# Reshaping a nanobody against a Mesorhizobium nucleotidyltransferase domain protein

Target sequence: MKSRSLLQAAGVFEMIFACRVAGICSDWYVFGSVARGAQLPSDIDILCIVQKPGDVSAVYRASEVHLLRAPIHLRILSVENEASLNFIKRCSAVPLL

Starting nanobody (VHH) sequence: QVQLQESGGGLVQAGGSLKLSCTASGLYFSNYIMGWFRQIARKKREFVASILGGGGSTNYLDSVKGRFIISRDDAKNTLYLQMNSLKPEDTAVYYCAAAEYTTRLGLVENYDYWGQGTQVTVSS

The target was a nucleotidyltransferase domain-containing protein from Mesorhizobium sp., possibly a single domain of it. The site comprised strand residues D45 and I72 through S78, loop residue D43, and helical residues P53, G54, V56, S57, Y60, L67, N81, S84 and L85. Numbering runs sequentially along each chain and follows no antibody scheme.

All structures and binding outcomes here were computational predictions, not experimental measurements. Each design was made by swapping nanobody residues in the best sequence so far, the working design, and was compared with it. At first this was the starting nanobody, which could not be placed reliably on the target.

## Design 1: Y32L and L52S

Swapping Y32L in CDR1 together with L52S in CDR2 was expected to hurt binding. The first removed an aromatic ring and its hydroxyl, and the second traded a hydrophobic side chain for a small polar one. The binder's position stayed uncertain, so no contact explained the result, and both swaps were dropped.

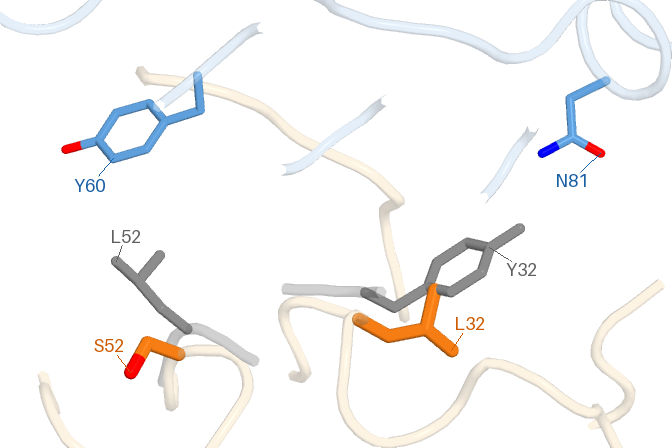
The Y32L and L52S swaps, with old side chains in gray, new ones in orange, and target residues Y60 and N81 in blue. In every panel, a dashed line is a polar contact in that particular model; only those that persist from model to model count as bonds in the text.

## Design 2: Y101W

The CDR3 swap Y101W was also expected to hurt. Tryptophan kept the position aromatic but was bulkier and lacked tyrosine's hydroxyl. With no dependable model of the complex, it was unclear which difference mattered. Y101 was retained.

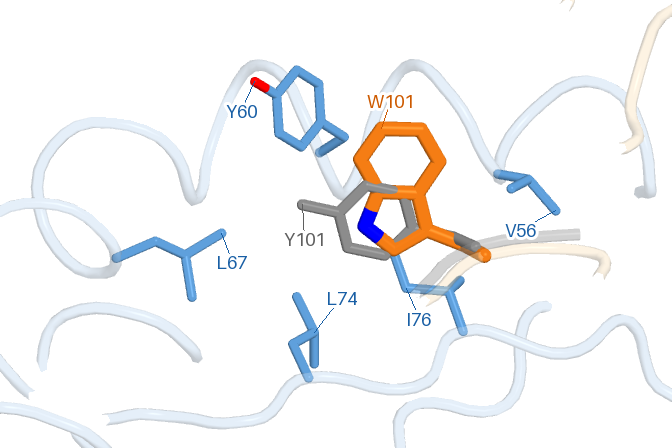
Y101W with target residues V56, Y60, L67, L74 and I76.

## Design 3: N31K and R104N

N31K in CDR1 and R104N in CDR3 were together expected to hurt binding. In effect they moved a positive charge from one loop to another. No credible interface emerged, the two effects could not be separated, and neither swap was kept.

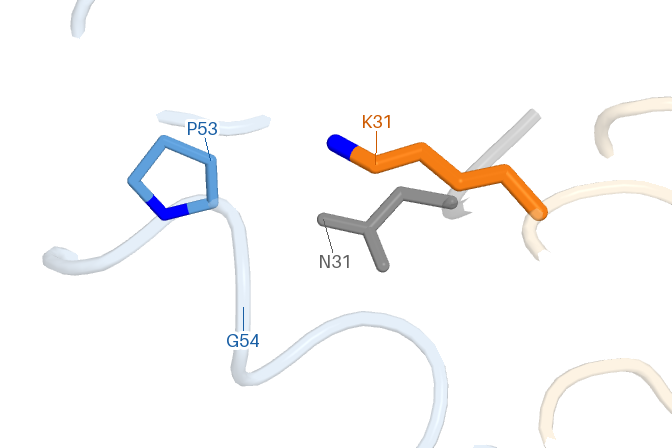
N31K with target residues P53 and G54.

## Design 4: N110H

For N110H in CDR3, the expected effect was to hurt. A larger, mostly neutral imidazole ring replaced a small amide, preserving the ability to form hydrogen bonds. The binder still had no settled orientation, and the working design was unchanged.

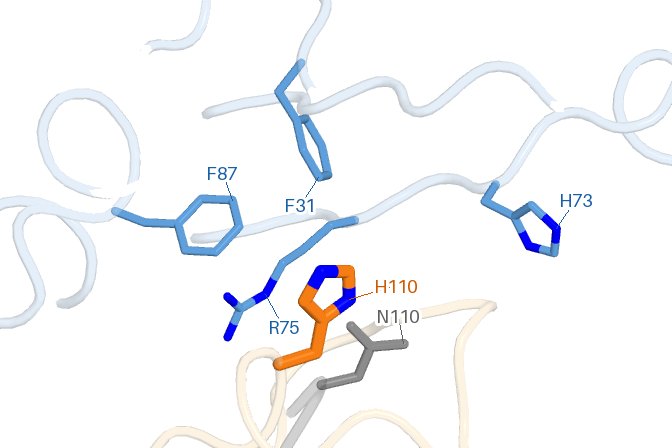
N110H with target residues F31, H73, R75 and F87.

## Design 5: Y28F and D112Y

Pairing Y28F in CDR1 with D112Y in CDR3 was expected to hurt. One swap merely removed a hydroxyl, while the other replaced a short acid with a large neutral ring. The second was the greater chemical change, but no trustworthy contacts singled it out. Both were discarded.

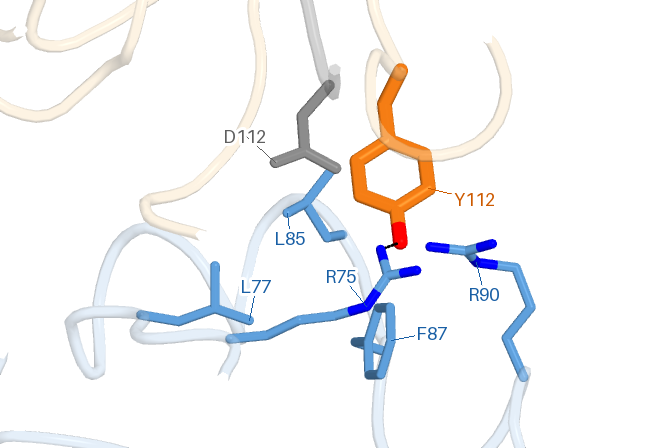
D112Y with target residues R75, L77, L85, F87 and R90.

## Design 6: T102L

T102L in CDR3 was expected to hurt binding and was set aside. Leucine added hydrophobic surface at the cost of threonine's hydroxyl and its beta branching, which favors an extended backbone. The placement was too uncertain to show whether either loss was responsible.

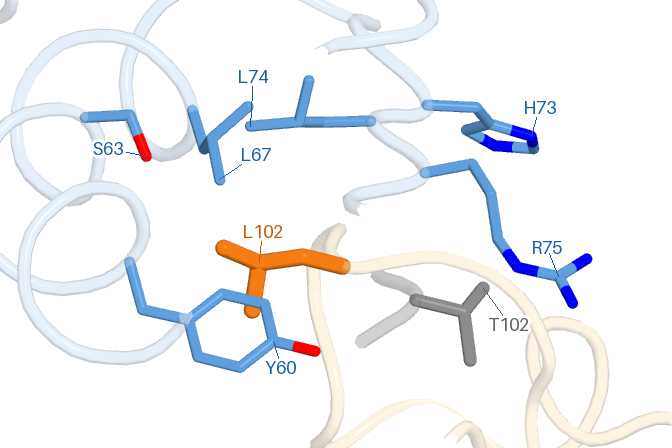
T102L with target residues Y60, S63, L67, H73, L74 and R75.

## Design 7: L52S and D112Y

Combining L52S in CDR2 with D112Y in CDR3 was expected to hurt, and the interface remained undefined. Each swap had now appeared in two unfavorable pairs. Since neither had been made alone, their individual costs were unknown. Binder residues L52 and D112 stayed.

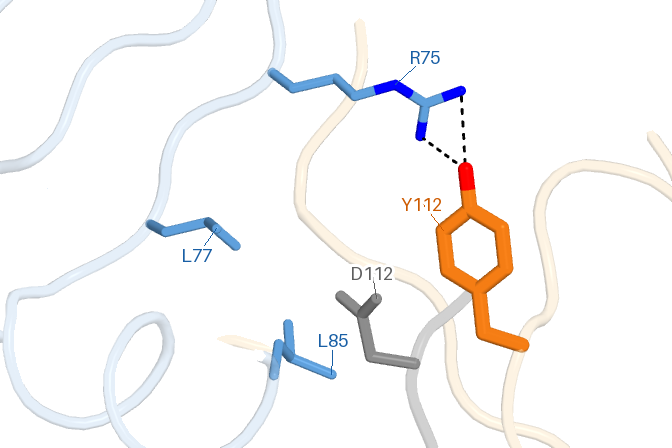
D112Y with target residues R75, L77 and L85.

## Design 8: T103V

On its own, T103V in CDR3 was expected to hurt. Valine has nearly the shape of threonine, with a methyl in place of the hydroxyl. This hinted that the hydroxyl was useful, although the model could not reliably identify a partner for it. Threonine was kept.

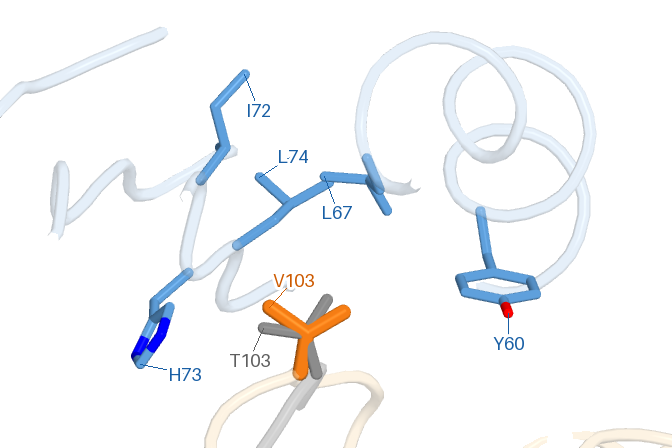
T103V with target residues Y60, L67, I72, H73 and L74.

## Design 9: R104D

The charge reversal R104D in CDR3 was expected to hurt binding. It replaced a long, positive hydrogen-bond donor with a short, negative acceptor. There were no dependable contacts to compare, and the swap was not adopted.

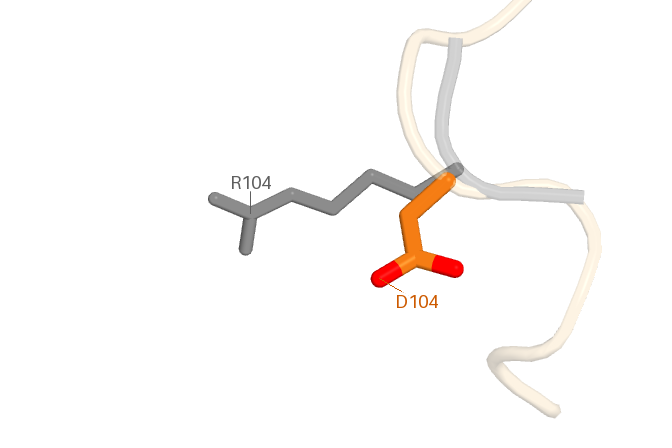
R104D, with the old binder laid onto the new pose and no target residue close enough to be drawn.

## Design 10: R104S

R104S, at the same CDR3 position, was likewise expected to hurt. Serine introduced no negative charge, so the two single swaps suggested that losing arginine's charge or reach was itself costly. The binder's placement remained unresolved, and arginine stayed.

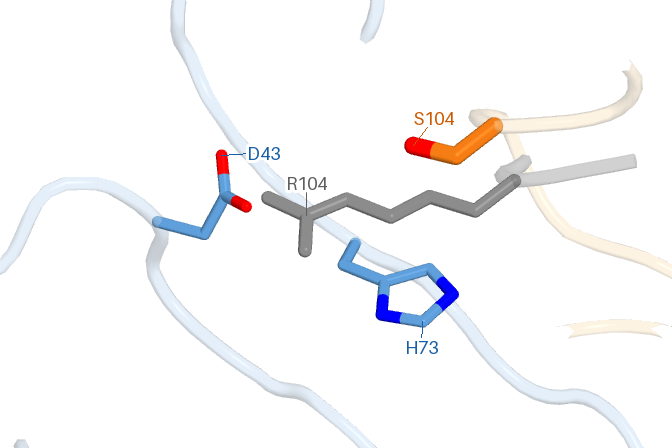
R104S with target residues D43 and H73.

## Design 11: Y113T

At the end of CDR3, Y113T was expected to hurt. Threonine retained a hydroxyl but held it much closer to the backbone and offered no ring. The models gave no firm structural explanation, and the swap was dropped.

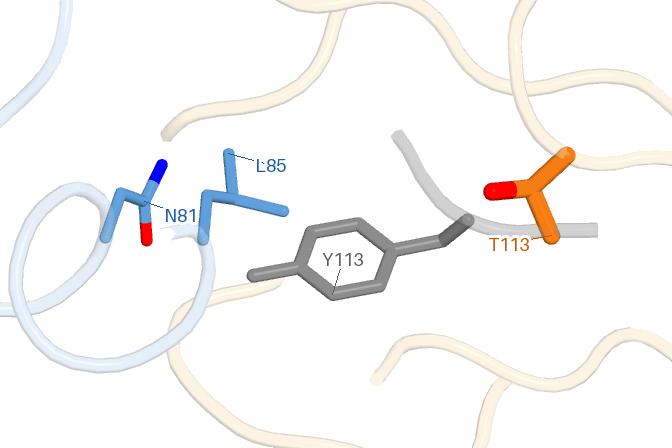
Y113T with target residues N81 and L85.

## Design 12: Y101L and T102I

The neighboring CDR3 swaps Y101L and T102I were jointly expected to hurt. They removed two hydroxyls and a ring, leaving a purely aliphatic pair. This more hydrophobic stretch produced no convincing complex, and neither swap was carried forward.

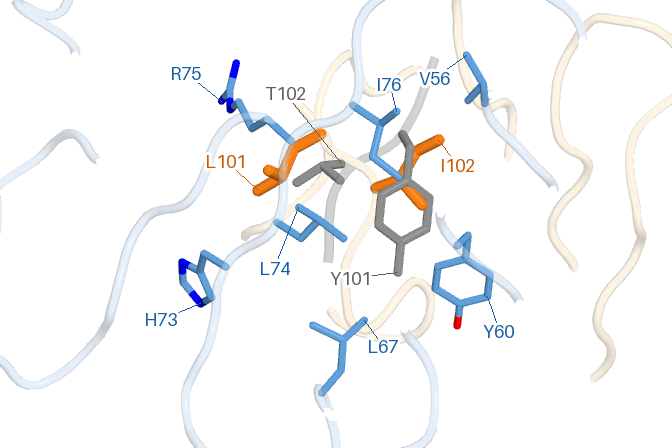
Y101L and T102I with target residues V56, Y60, L67, H73, L74, R75 and I76.

## Design 13: R104D and Y113P

R104D with Y113P, both in CDR3, was expected to hurt. Proline restricts the backbone and cannot donate a backbone hydrogen bond, but R104D had been unfavorable alone, so proline's share was unknown. The interface was again undefined, and the starting sequence remained the working design.

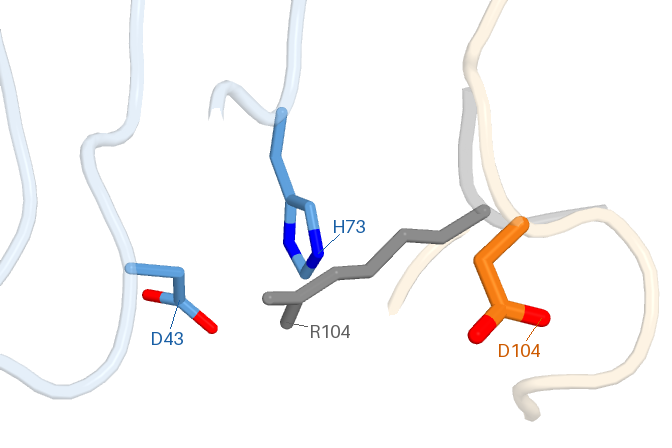
R104D with target residues D43 and H73.

## Design 14: N110E

N110E in CDR3 was expected to help binding greatly, and it became the working design. With asparagine, the binder had lacked a reliable position on the target. With glutamate, the complex was well defined: E110 lay against target H73, hydrogen-bonded to it, and formed a salt bridge with target R75.

These two target residues sit two apart on a strand, a spacing that points side chains toward the same face. Glutamate probably had the reach and negative charge to engage both. That reading also fit design 4, since histidine was polar but offered no negative charge.

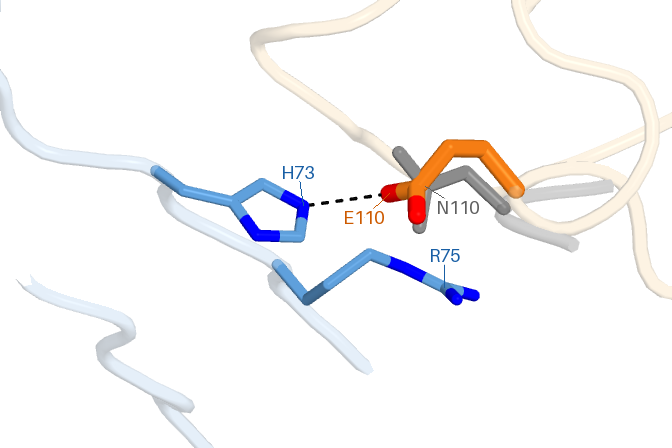
N110E with target residues H73 and R75.

## Design 15: Y101V and D112S

Together, the CDR3 swaps Y101V and D112S were expected to hurt severely. In the working design, binder Y101 rested against target Y60, L74 and I76 and shared a main-chain hydrogen bond with I76. Binder D112 formed a salt bridge with target R75 and touched L85.

After the swaps, the binder could no longer be placed with confidence. Valine offered much less surface for the hydrophobic patch, and serine had no charge to pair with arginine. Either loss could have been responsible, and both swaps were rejected.

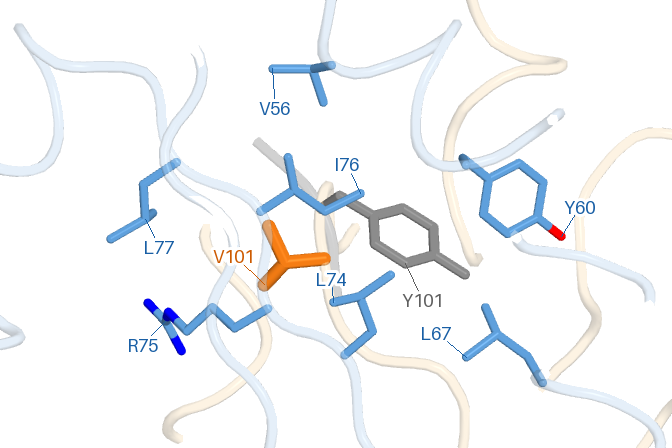
Y101V with target residues V56, Y60, L67, L74, R75, I76 and L77.

## Design 16: N31Y

The CDR1 swap N31Y was expected to hurt. Binder N31 had donated a hydrogen bond to the backbone of target P53. Tyrosine instead leaned against target P53 and G54, and elsewhere binder E100 lost its contact with target V56.

The larger ring may have shifted the neighboring loop, so that the new local contact did not repay what was lost. The working design kept N31.

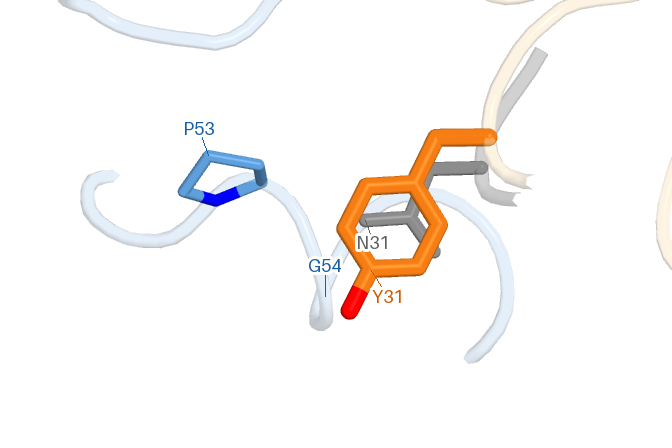
N31Y with target residues P53 and G54.

## Design 17: Y101I

Y101I alone, in CDR3, was expected to hurt severely and was discarded. Tyrosine's contacts with target Y60, L74 and I76, and its main-chain bond to I76, gave way to an uncertain placement of the whole binder.

This showed that changing position 101 was enough to unsettle the modeled complex. Isoleucine is hydrophobic and well suited to strands, so those properties were apparently insufficient. Tryptophan had also been unfavorable in the starting sequence, suggesting that the patch suited tyrosine's particular size and shape.

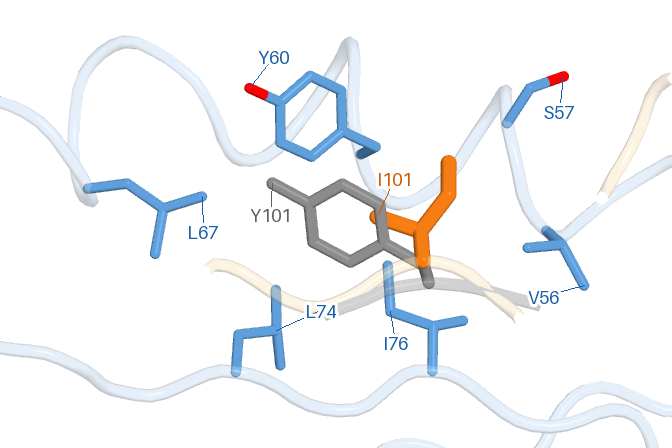
Y101I with target residues V56, S57, Y60, L67, L74 and I76.

## Design 18: T58I and A99V

T58I in CDR2 and A99V in CDR3 were together expected to help, and both entered the working design. Position 58 made no consistent contact with the target before or after. V99 only grazed target R75, where alanine had made no lasting contact. Meanwhile, binder E110 lost its salt bridge to R75.

These contacts did not explain the gain. The larger hydrophobic side chains may have supported the loops from within the nanobody, but neither swap could be credited alone. The E110 salt bridge was evidently dispensable in this setting.

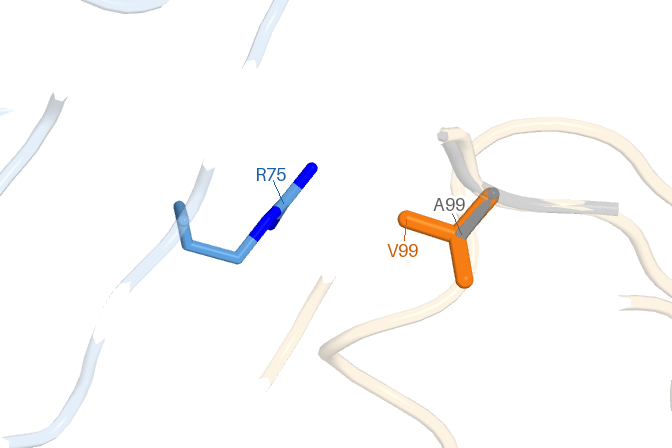
A99V with target residue R75.

## Design 19: G53W

In CDR2, G53W was expected to help and was adopted. Binder G53, having no side chain, had made no persistent contact with the target. Tryptophan lay across target V56, S57 and Y60, which line one face of a helix.

The broad indole ring probably covered surface that glycine had left open. It also extended the hydrophobic region around target Y60, which binder Y101 already contacted.

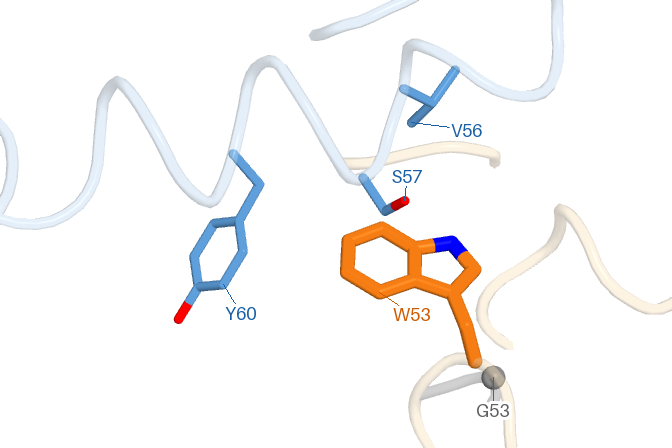
G53W with target residues V56, S57 and Y60.

## The resulting nanobody

Design 19 was the best overall, carrying G53W, T58I, A99V and N110E. Its interface was modeled with confidence, and it was expected to bind far better than the starting nanobody.

Final sequence: QVQLQESGGGLVQAGGSLKLSCTASGLYFSNYIMGWFRQIARKKREFVASILWGGGSINYLDSVKGRFIISRDDAKNTLYLQMNSLKPEDTAVYYCAAVEYTTRLGLVEEYDYWGQGTQVTVSS

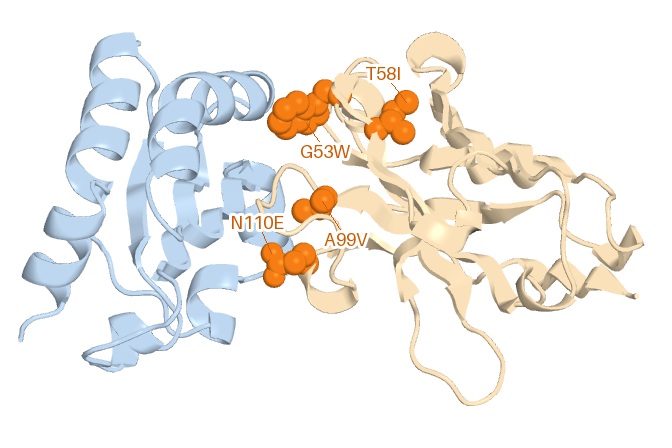
The whole final complex, with the target in pale blue, the binder in pale orange, and side chains that differ from the start as orange spheres.

## What this target wants from a binder

The predictions favored a CDR3 that ran along the target strand, with main-chain hydrogen bonds from binder Y101 to target I76 and from binder T103 to target L74. Tyrosine was preferred at 101, against target Y60, L74 and I76. T103 touched target L67 and L74 and gave a further hydrogen bond to the L74 backbone, a plausible reason why valine was a poor substitute.

Around this core, the models favored complementary charges. Binder R104 paired with target D43 and hydrogen-bonded to H73, while binder D112 paired with target R75 and touched L85. Glutamate at 110 brought the one large expected gain, and its contact and hydrogen bond with target H73 persisted to the end.

At one flank, binder E100, Y32 and Y113 all hydrogen-bonded to target N81. E100 also bonded to target S78 and touched V56 and L77, while Y113 rested against L85. E100 was never varied, and Y32 and D112 were changed only in pairs, so their importance was inferred mainly from contacts. At the helix bearing target V56, S57 and Y60, the predictions favored a large aromatic at binder position 53, with the compact N31 beside target P53. I58 and V99 were favored as a pair, for unclear reasons.

The predictions argued most strongly against replacing Y101 with an aliphatic residue, and also against tyrosine at 31. More tentatively, because the binder then lacked a reliable placement, they disfavored tryptophan at 101, leucine at 102, histidine at 110, and giving up the hydroxyl of T103, the positive side chain of R104 or the ring of Y113.